Client: The target is a CDC27 family protein from Campylobacter fetus, possibly a single domain of it: MIIKYAILLAEEFYKQNDYENAIKWAFTINSIDENEVKGWVIFAKAKYKIGKKEDALTVLNALQEKNISASIEELIEQIKKETL
The starting nanobody is: EVQLVESGGGVVQPGGSLRLSCVASRIDFRKAYIAWYRQTPGNQRDWLATIMFGGLIYYADSVKGRFTVSRDNAKNTVYLQMNSLRPEDTALYYCRDMYLDYWGQGTLVTVSS

Predicted starting complex, target first:
Amino acid sequence: MIIKYAILLAEEFYKQNDYENAIKWAFTINSIDENEVKGWVIFAKAKYKIGKKEDALTVLNALQEKNISASIEELIEQIKKETL
Amino acid sequence: EVQLVESGGGVVQPGGSLRLSCVASRIDFRKAYIAWYRQTPGNQRDWLATIMFGGLIYYADSVKGRFTVSRDNAKNTVYLQMNSLRPEDTALYYCRDMYLDYWGQGTLVTVSS
Repeated sequence: MIIKYAILLAEEFYKQNDYENAIKWAFTINSIDENEVKGWVIFAKAKYKIGKKEDALTVLNALQEKNISASIEELIEQIKKETL
Repeated sequence: EVQLVESGGGVVQPGGSLRLSCVASRIDFRKAYIAWYRQTPGNQRDWLATIMFGGLIYYADSVKGRFTVSRDNAKNTVYLQMNSLRPEDTALYYCRDMYLDYWGQGTLVTVSS
């Protein structure tokens, strides 16, 4: 499977508020490339949207410890403030 | 159907060590997303540590430096090594598949004199 297609599917399902399928395709992204940040980000955002806030923060904090990122830091703050 | 089974709980003295095991049927832990939690009576389950794809591991501040997560691919098992145990570590310990949202039954750890 080409990772670009998995990314497009995960993004489209998230945009359509189909968070279960967004999670499925985000998982597929990281099954292909564990370092693909887009997969982990979509996974975390979708988890938050289905009421799993702490699951989302766990993933994002792990990403931030590995590599400091302003965009991930902003996402963490949005989830903590429930403004995403 | 996926089933998670924790084991290795028991009674230890303060300062002691225990190693907990989490074994799953029907999933390959090499690509699993497993977390450890603990729960005391009357409280919610507290997250302790997570092992993600590729072996990236993240710990709660309360256990960092004392607890270590590892994976044994040959045994399809995730471990929680608990060192320098304290009475406040007394709890029921669970493993959880974070993708499928399945929980084990728990294994009891008691730290007392």
What is the site like?

Consultant: It is mostly helical, with aromatic Phe27, Trp40 and Phe43 among charged residues such as Lys47, Asp55 and Lys66, plus Glu34 and Lys52 in loops. Numbering is sequential along each chain, rather than by an antibody scheme. All structures and outcomes here are computed, not measured. The starting nanobody, our first incumbent, has no reliably predicted placement on the target.

Client: What does F53L in CDR2 do?

Consultant: The mutant is expected to bind about as well as the incumbent, which stays. Leucine keeps the position hydrophobic without the ring, and neither version docks convincingly.

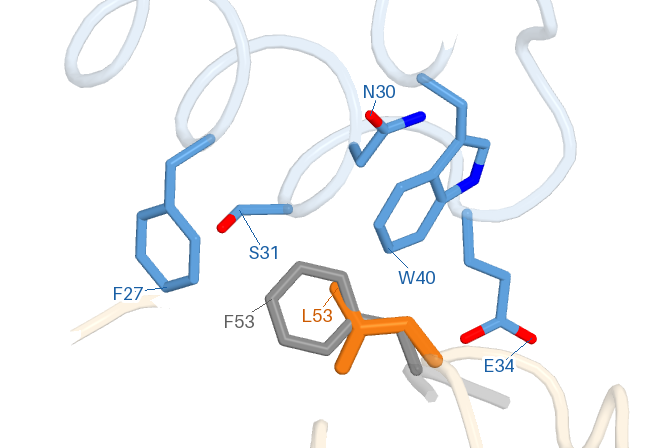
F53L is shown with target Phe27, Asn30, Ser31, Glu34 and Trp40; in close-ups, the old side chain is gray, the new one orange and target residues blue. Here and below, any dashes link polar atoms that lie close in one sampled model; the text goes by what most predictions agree on, which may be fewer bonds.

Client: And R96N+Y99S in CDR3?

Consultant: That is expected to be a weaker binder. It gives up a positive charge and an aromatic ring together, and without a trustworthy pose I cannot say which matters.

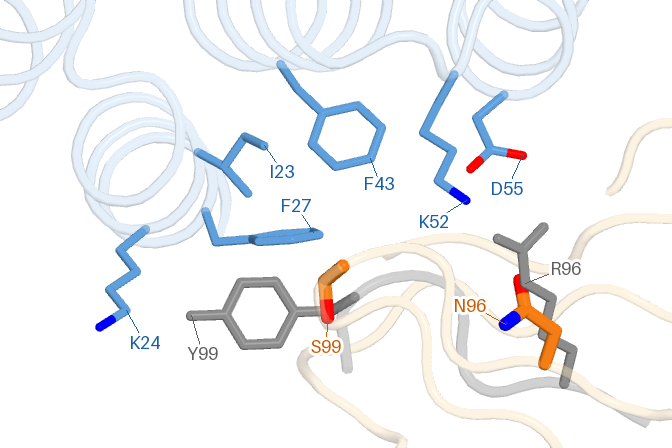
R96N+Y99S is shown with target Ile23, Lys24, Phe27, Phe43, Lys52 and Asp55.

Client: What about Y33R+Y99Q, in CDR1 and CDR3?

Consultant: Again, expect a weaker binder. Both tyrosines give way to flexible polar side chains. Losing aromatic surface could be the cause, though the placement remains uncertain.

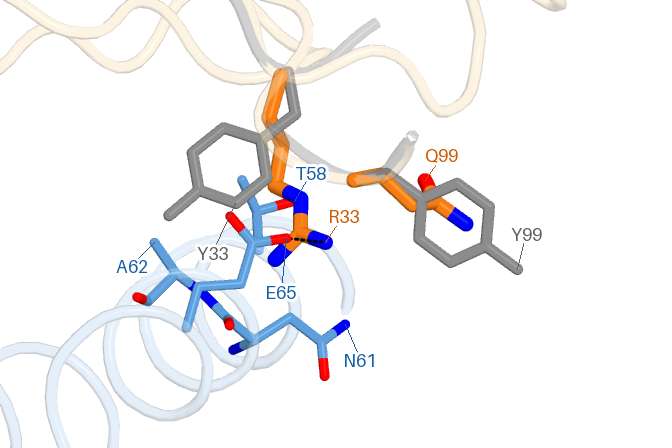
Y33R+Y99Q is shown near target Thr58, Asn61, Ala62 and Glu65, with the old binder laid onto the new pose.

Client: How does M52V+Y58D in CDR2 fare?

Consultant: It is predicted to bind more weakly. One swap shortens a hydrophobic side chain and the other replaces a ring with an acid; their effects cannot be separated.

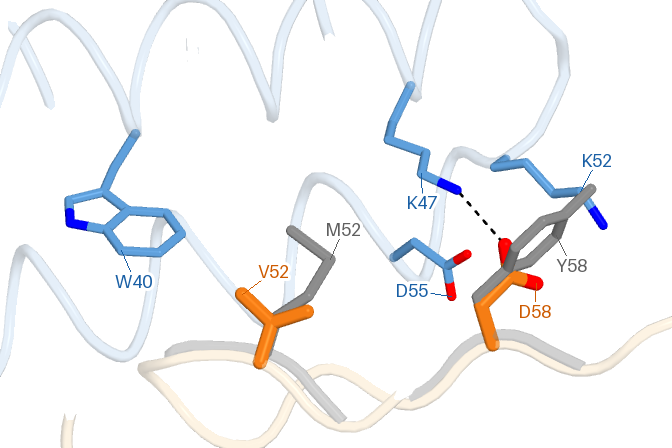
M52V+Y58D is shown near target Trp40, Lys47, Lys52 and Asp55, with the old binder laid onto the new pose.

Client: And D101Q in CDR3?

Consultant: A weaker binder is expected. Glutamine is longer and neutral, so the acid may be useful, but no dependable pose reveals a partner for it yet.

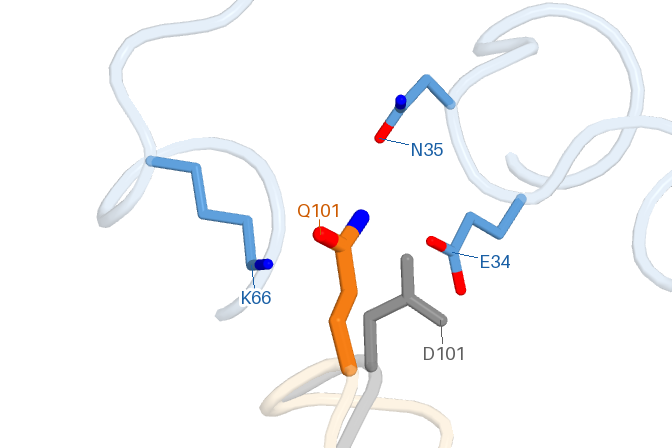
D101Q is shown near target Glu34, Asn35 and Lys66, with the old binder laid onto the new pose.

Client: What happens with K31Y in CDR1?

Consultant: Predicted binding is essentially unchanged. Trading a charge for a ring leaves the docking unresolved, and the incumbent keeps its lysine.

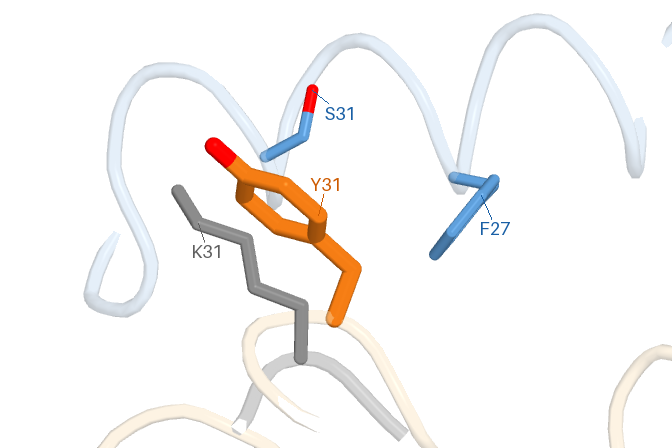
K31Y is shown with target Phe27 and Ser31.

Client: What about R96P?

Consultant: This mutant is expected to be a weaker binder. Proline removes the charge and restricts the backbone at the base of CDR3. Either might hurt, and the pose is too uncertain to tell.

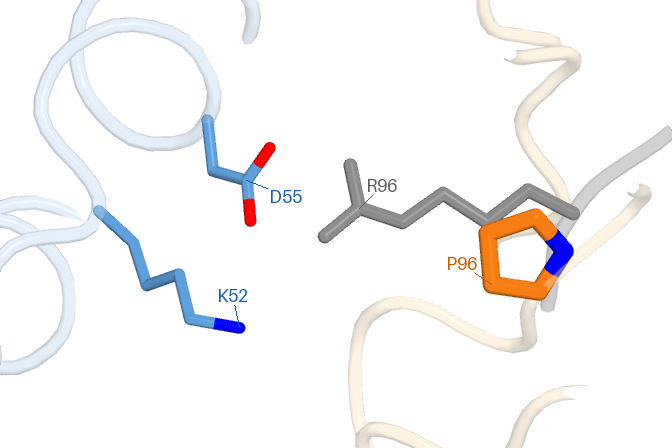
R96P is shown with target Lys52 and Asp55.

Client: And Y33T?

Consultant: The prediction is a weaker binder. Threonine keeps a hydroxyl but loses the ring, which suggests that the binder's Tyr33 offers more than a polar tip, even without a settled pose.

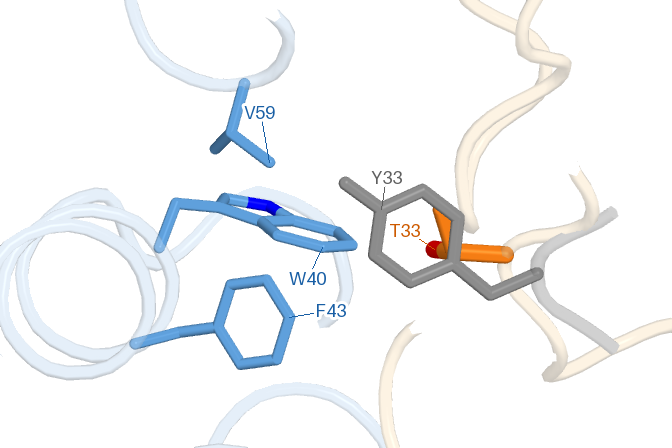
Y33T is shown with target Trp40, Phe43 and Val59.

Client: How about G54V+R96G?

Consultant: It too is expected to be a weaker binder. CDR2 loses a flexible glycine while CDR3 gains one in place of a charge. No reliable contacts apportion the loss, and the starting sequence remains the incumbent.

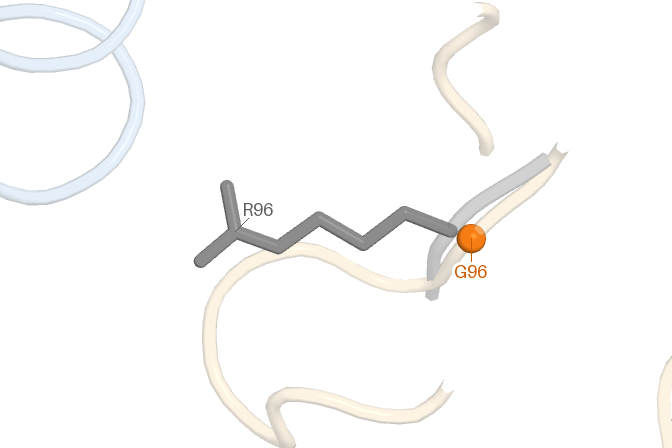
R96G is shown with the old binder laid onto the new pose and no target residue close enough to draw.

Client: What does Y58S+M98L do?

Consultant: It is expected to be a stronger binder and becomes the incumbent. A well-defined pose now appears. The binder's Ser58, in CDR2, hydrogen-bonds to target Thr58, including its backbone, and rests against target Asn61 and Ala62. In CDR3, the backbone of Leu98 hydrogen-bonds to target Lys47. A small hydroxyl side chain may let CDR2 approach the helix more closely than tyrosine allows, but neither swap can claim the gain alone.

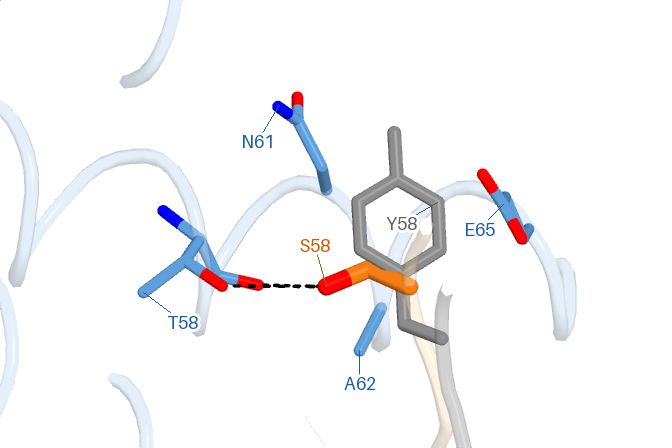
Y58S is shown with target Thr58, Asn61, Ala62 and Glu65.

Client: From there, what about Y33D+T50L?

Consultant: That is expected to be a far weaker binder, and the pose becomes unreliable. In the incumbent, Tyr33 lies against target Phe27, Trp40 and Phe43, while Thr50 in CDR2 touches and hydrogen-bonds to target Thr58. Aspartate is a poor match for an aromatic patch, and leucine's side chain cannot hydrogen-bond, so both swaps are plausible causes.

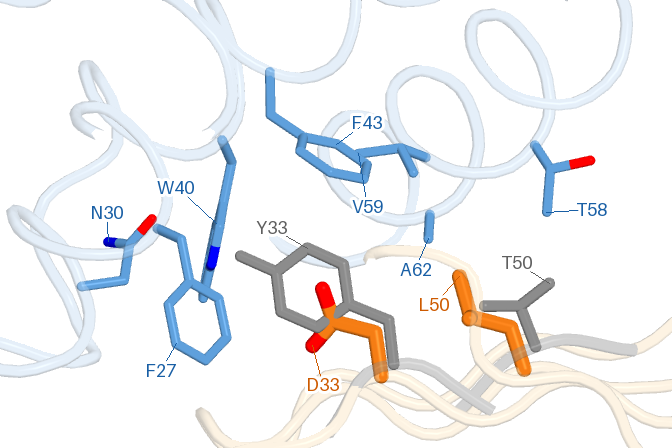
Y33D+T50L is shown with target Phe27, Asn30, Trp40, Phe43, Thr58, Val59 and Ala62.

Client: And R30K in CDR1?

Consultant: A stronger binder is expected, so this is the new incumbent. The contacts do not explain it: neither arginine nor lysine touches the target consistently. The binder even loses Phe53's contact with target Phe27 and Gly54's backbone hydrogen bond to target Glu34.

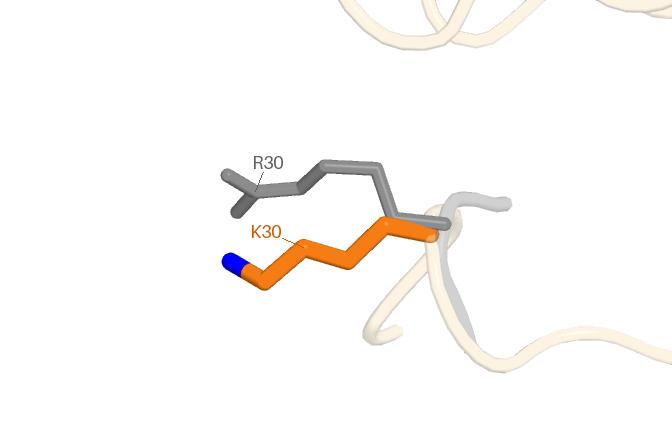
R30K is shown with no target residue close enough to draw.

Client: What comes of M52L?

Consultant: The mutant is expected to be a stronger binder and takes over as incumbent. Methionine and leucine both nestle against target Trp40 and Val59. With the partners unchanged, I infer that the branched, less flexible leucine fits this hydrophobic spot better.

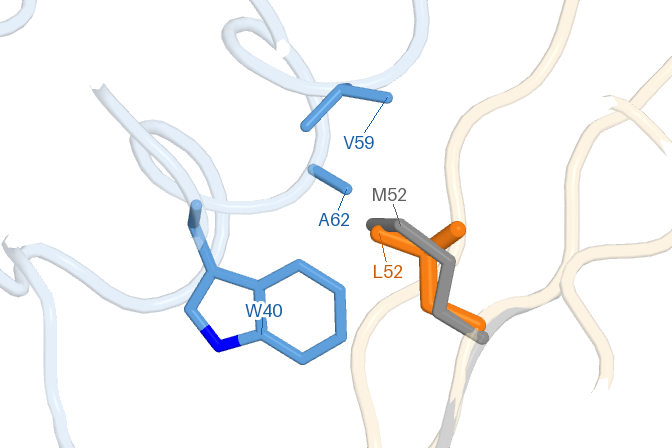
M52L is shown with target Trp40, Val59 and Ala62.

Client: And L56S, also in CDR2?

Consultant: Expect a much weaker binder. The binder's Leu56 reaches target Trp40, Ala62, Leu63 and Lys66, whereas serine retains only Ala62 and Lys66. The binder's Leu52 picks up target Ala62, but framework Trp47 loses target Glu54, and Thr50 loses its hydrogen bond to target Thr58. Removing hydrophobic bulk here seems to unsettle the wider interface.

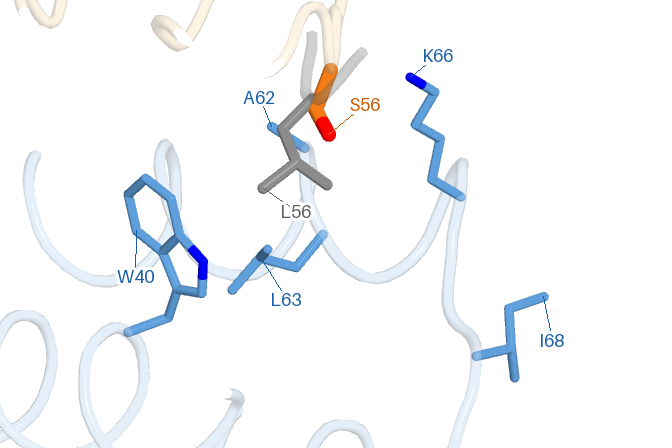
L56S is shown with target Trp40, Ala62, Leu63, Lys66 and Ile68.

Client: What about L52D?

Consultant: It is expected to be a far weaker binder, with no dependable placement. Aspartate resembles leucine in shape, but burying its charge against target Trp40 and Val59 would mean shedding water with little in return.

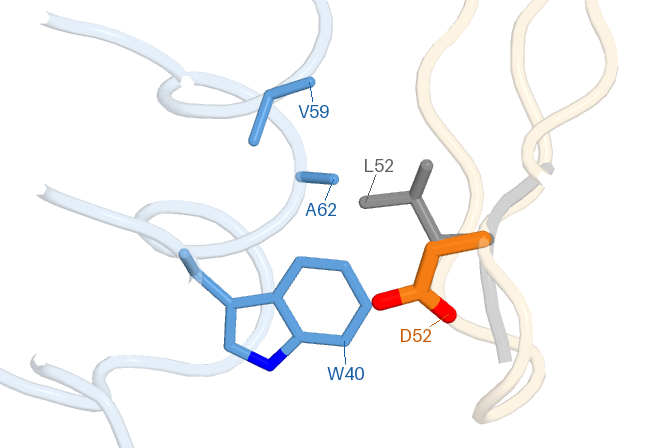
L52D is shown near target Trp40, Val59 and Ala62, with the mutant laid onto the earlier design's pose.

Client: How does F53R fare?

Consultant: It is expected to be a stronger binder, and it becomes the incumbent. The binder's Phe53 touches target Asn30, Glu34 and Trp40. Arginine still lies against Glu34 and Trp40, now forms a salt bridge with Glu34, touches target Ser31 and hydrogen-bonds to the backbones of target Asn30 and Ser31. The binder's Lys31 also gains contact with target Phe27. Arginine probably suits this polar edge because its tip engages oxygens that neither phenylalanine nor leucine can satisfy.

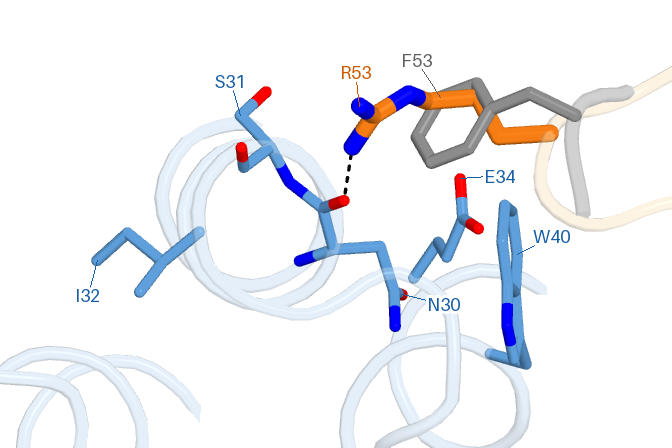
F53R is shown with target Asn30, Ser31, Ile32, Glu34 and Trp40.

Client: What if we apply L52M now?

Consultant: The result is expected to be a weaker binder. Methionine still meets target Trp40 and Val59, but the binder's Thr50 loses its hydrogen bond to target Thr58. That agrees with the earlier preference for leucine, which may hold its neighbours in better position.

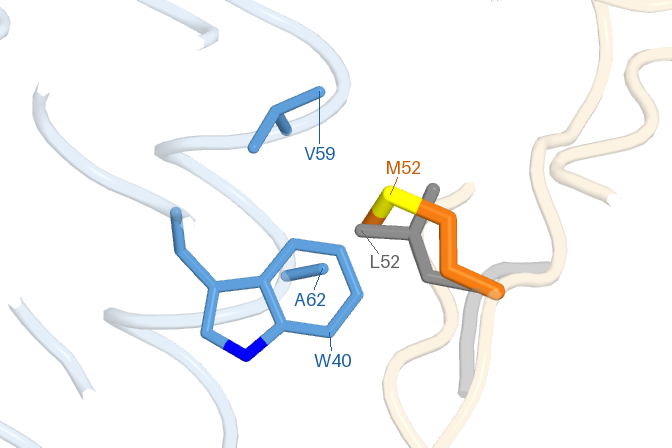
L52M is shown with target Trp40, Val59 and Ala62.

Client: And G54T?

Consultant: A far weaker binder is expected, and the pose is no longer trustworthy. In the incumbent, the backbone of Gly54 hydrogen-bonds to target Glu34 and Lys66. A branched side chain probably crowds that approach, or disfavors a loop shape that glycine adopts easily.

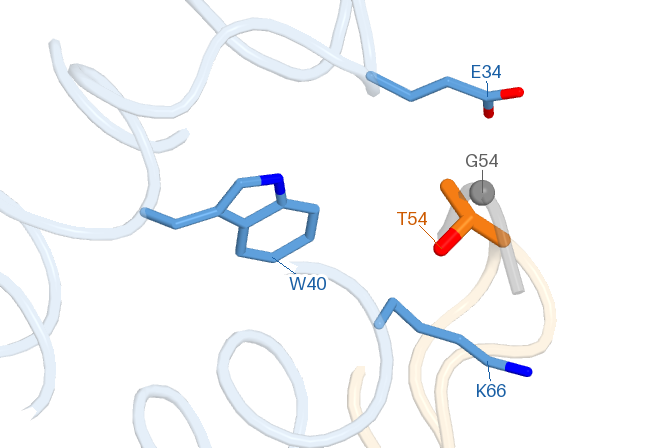
G54T is shown with target Glu34, Trp40 and Lys66.

Client: What about G54I+Y99F?

Consultant: That is expected to be a much weaker binder. The binder's Ile54 loses glycine's hydrogen bonds and makes no lasting target contact. Its neighbour Arg53 gains a hydrogen bond to target Asn35 but loses those to the Asn30 and Ser31 backbones, along with its contact with Ser31. The binder's Phe99 keeps the tyrosine's partners, target Ile23, Lys24, Phe27 and Phe43. Given G54T, I suspect the isoleucine, although Y99F is untested alone.

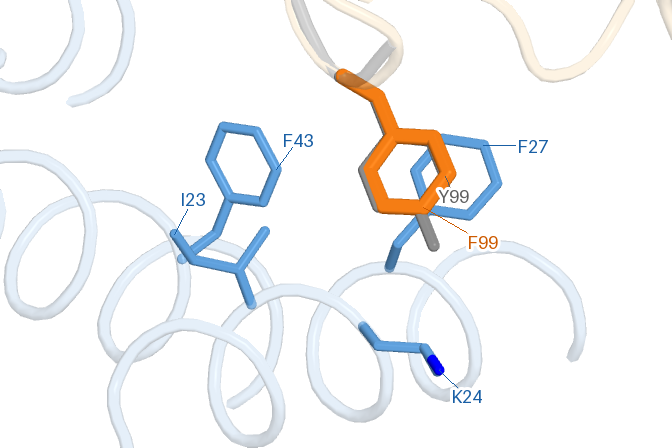
Y99F is shown with target Ile23, Lys24, Phe27 and Phe43.

Client: Which design comes out best overall?

Consultant: The incumbent carrying R30K+M52L+F53R+Y58S+M98L is expected to be a far stronger binder than the start, with a confidently predicted interface. Its sequence is: EVQLVESGGGVVQPGGSLRLSCVASRIDFKKAYIAWYRQTPGNQRDWLATILRGGLISYADSVKGRFTVSRDNAKNTVYLQMNSLRPEDTALYYCRDLYLDYWGQGTLVTVSS

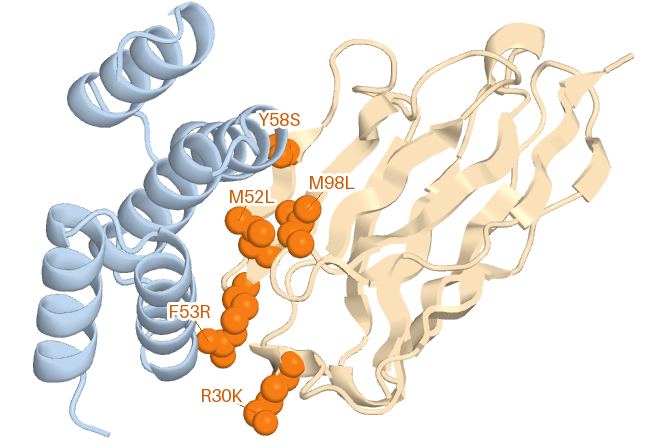
The final complex is shown with the target pale blue, the binder pale orange and side chains that differ from the start as orange spheres.

Client: So what does this target want from a binder?

Consultant: The predictions favor hydrophobic cover at the centre. The binder's aromatic Tyr33 and Tyr99 meet target Phe27 and Phe43, while its Leu52 and Leu56 join Tyr33 around target Trp40. Beside them, they favor arginine at binder position 53 for target Glu34 and nearby backbone, and glycine at 54 for a close backbone approach. Small hydroxyl side chains at binder positions 50 and 58 suit target Thr58, and the Leu98 backbone meets target Lys47, though those positions are only tested in pairs.

Salt bridges complete the modelled interface: binder Arg96 with target Asp55, binder Asp101 with target Lys52, and framework Lys64 with target Glu65. The first two may explain the early losses at 96 and 101, although Arg96 also sits near the like charges of target Lys47 and Lys52.

The predictions argue against an acid at binder position 52, a small polar residue at 33 or 56, a branched side chain at 54, and removing the charges at 96 or 101.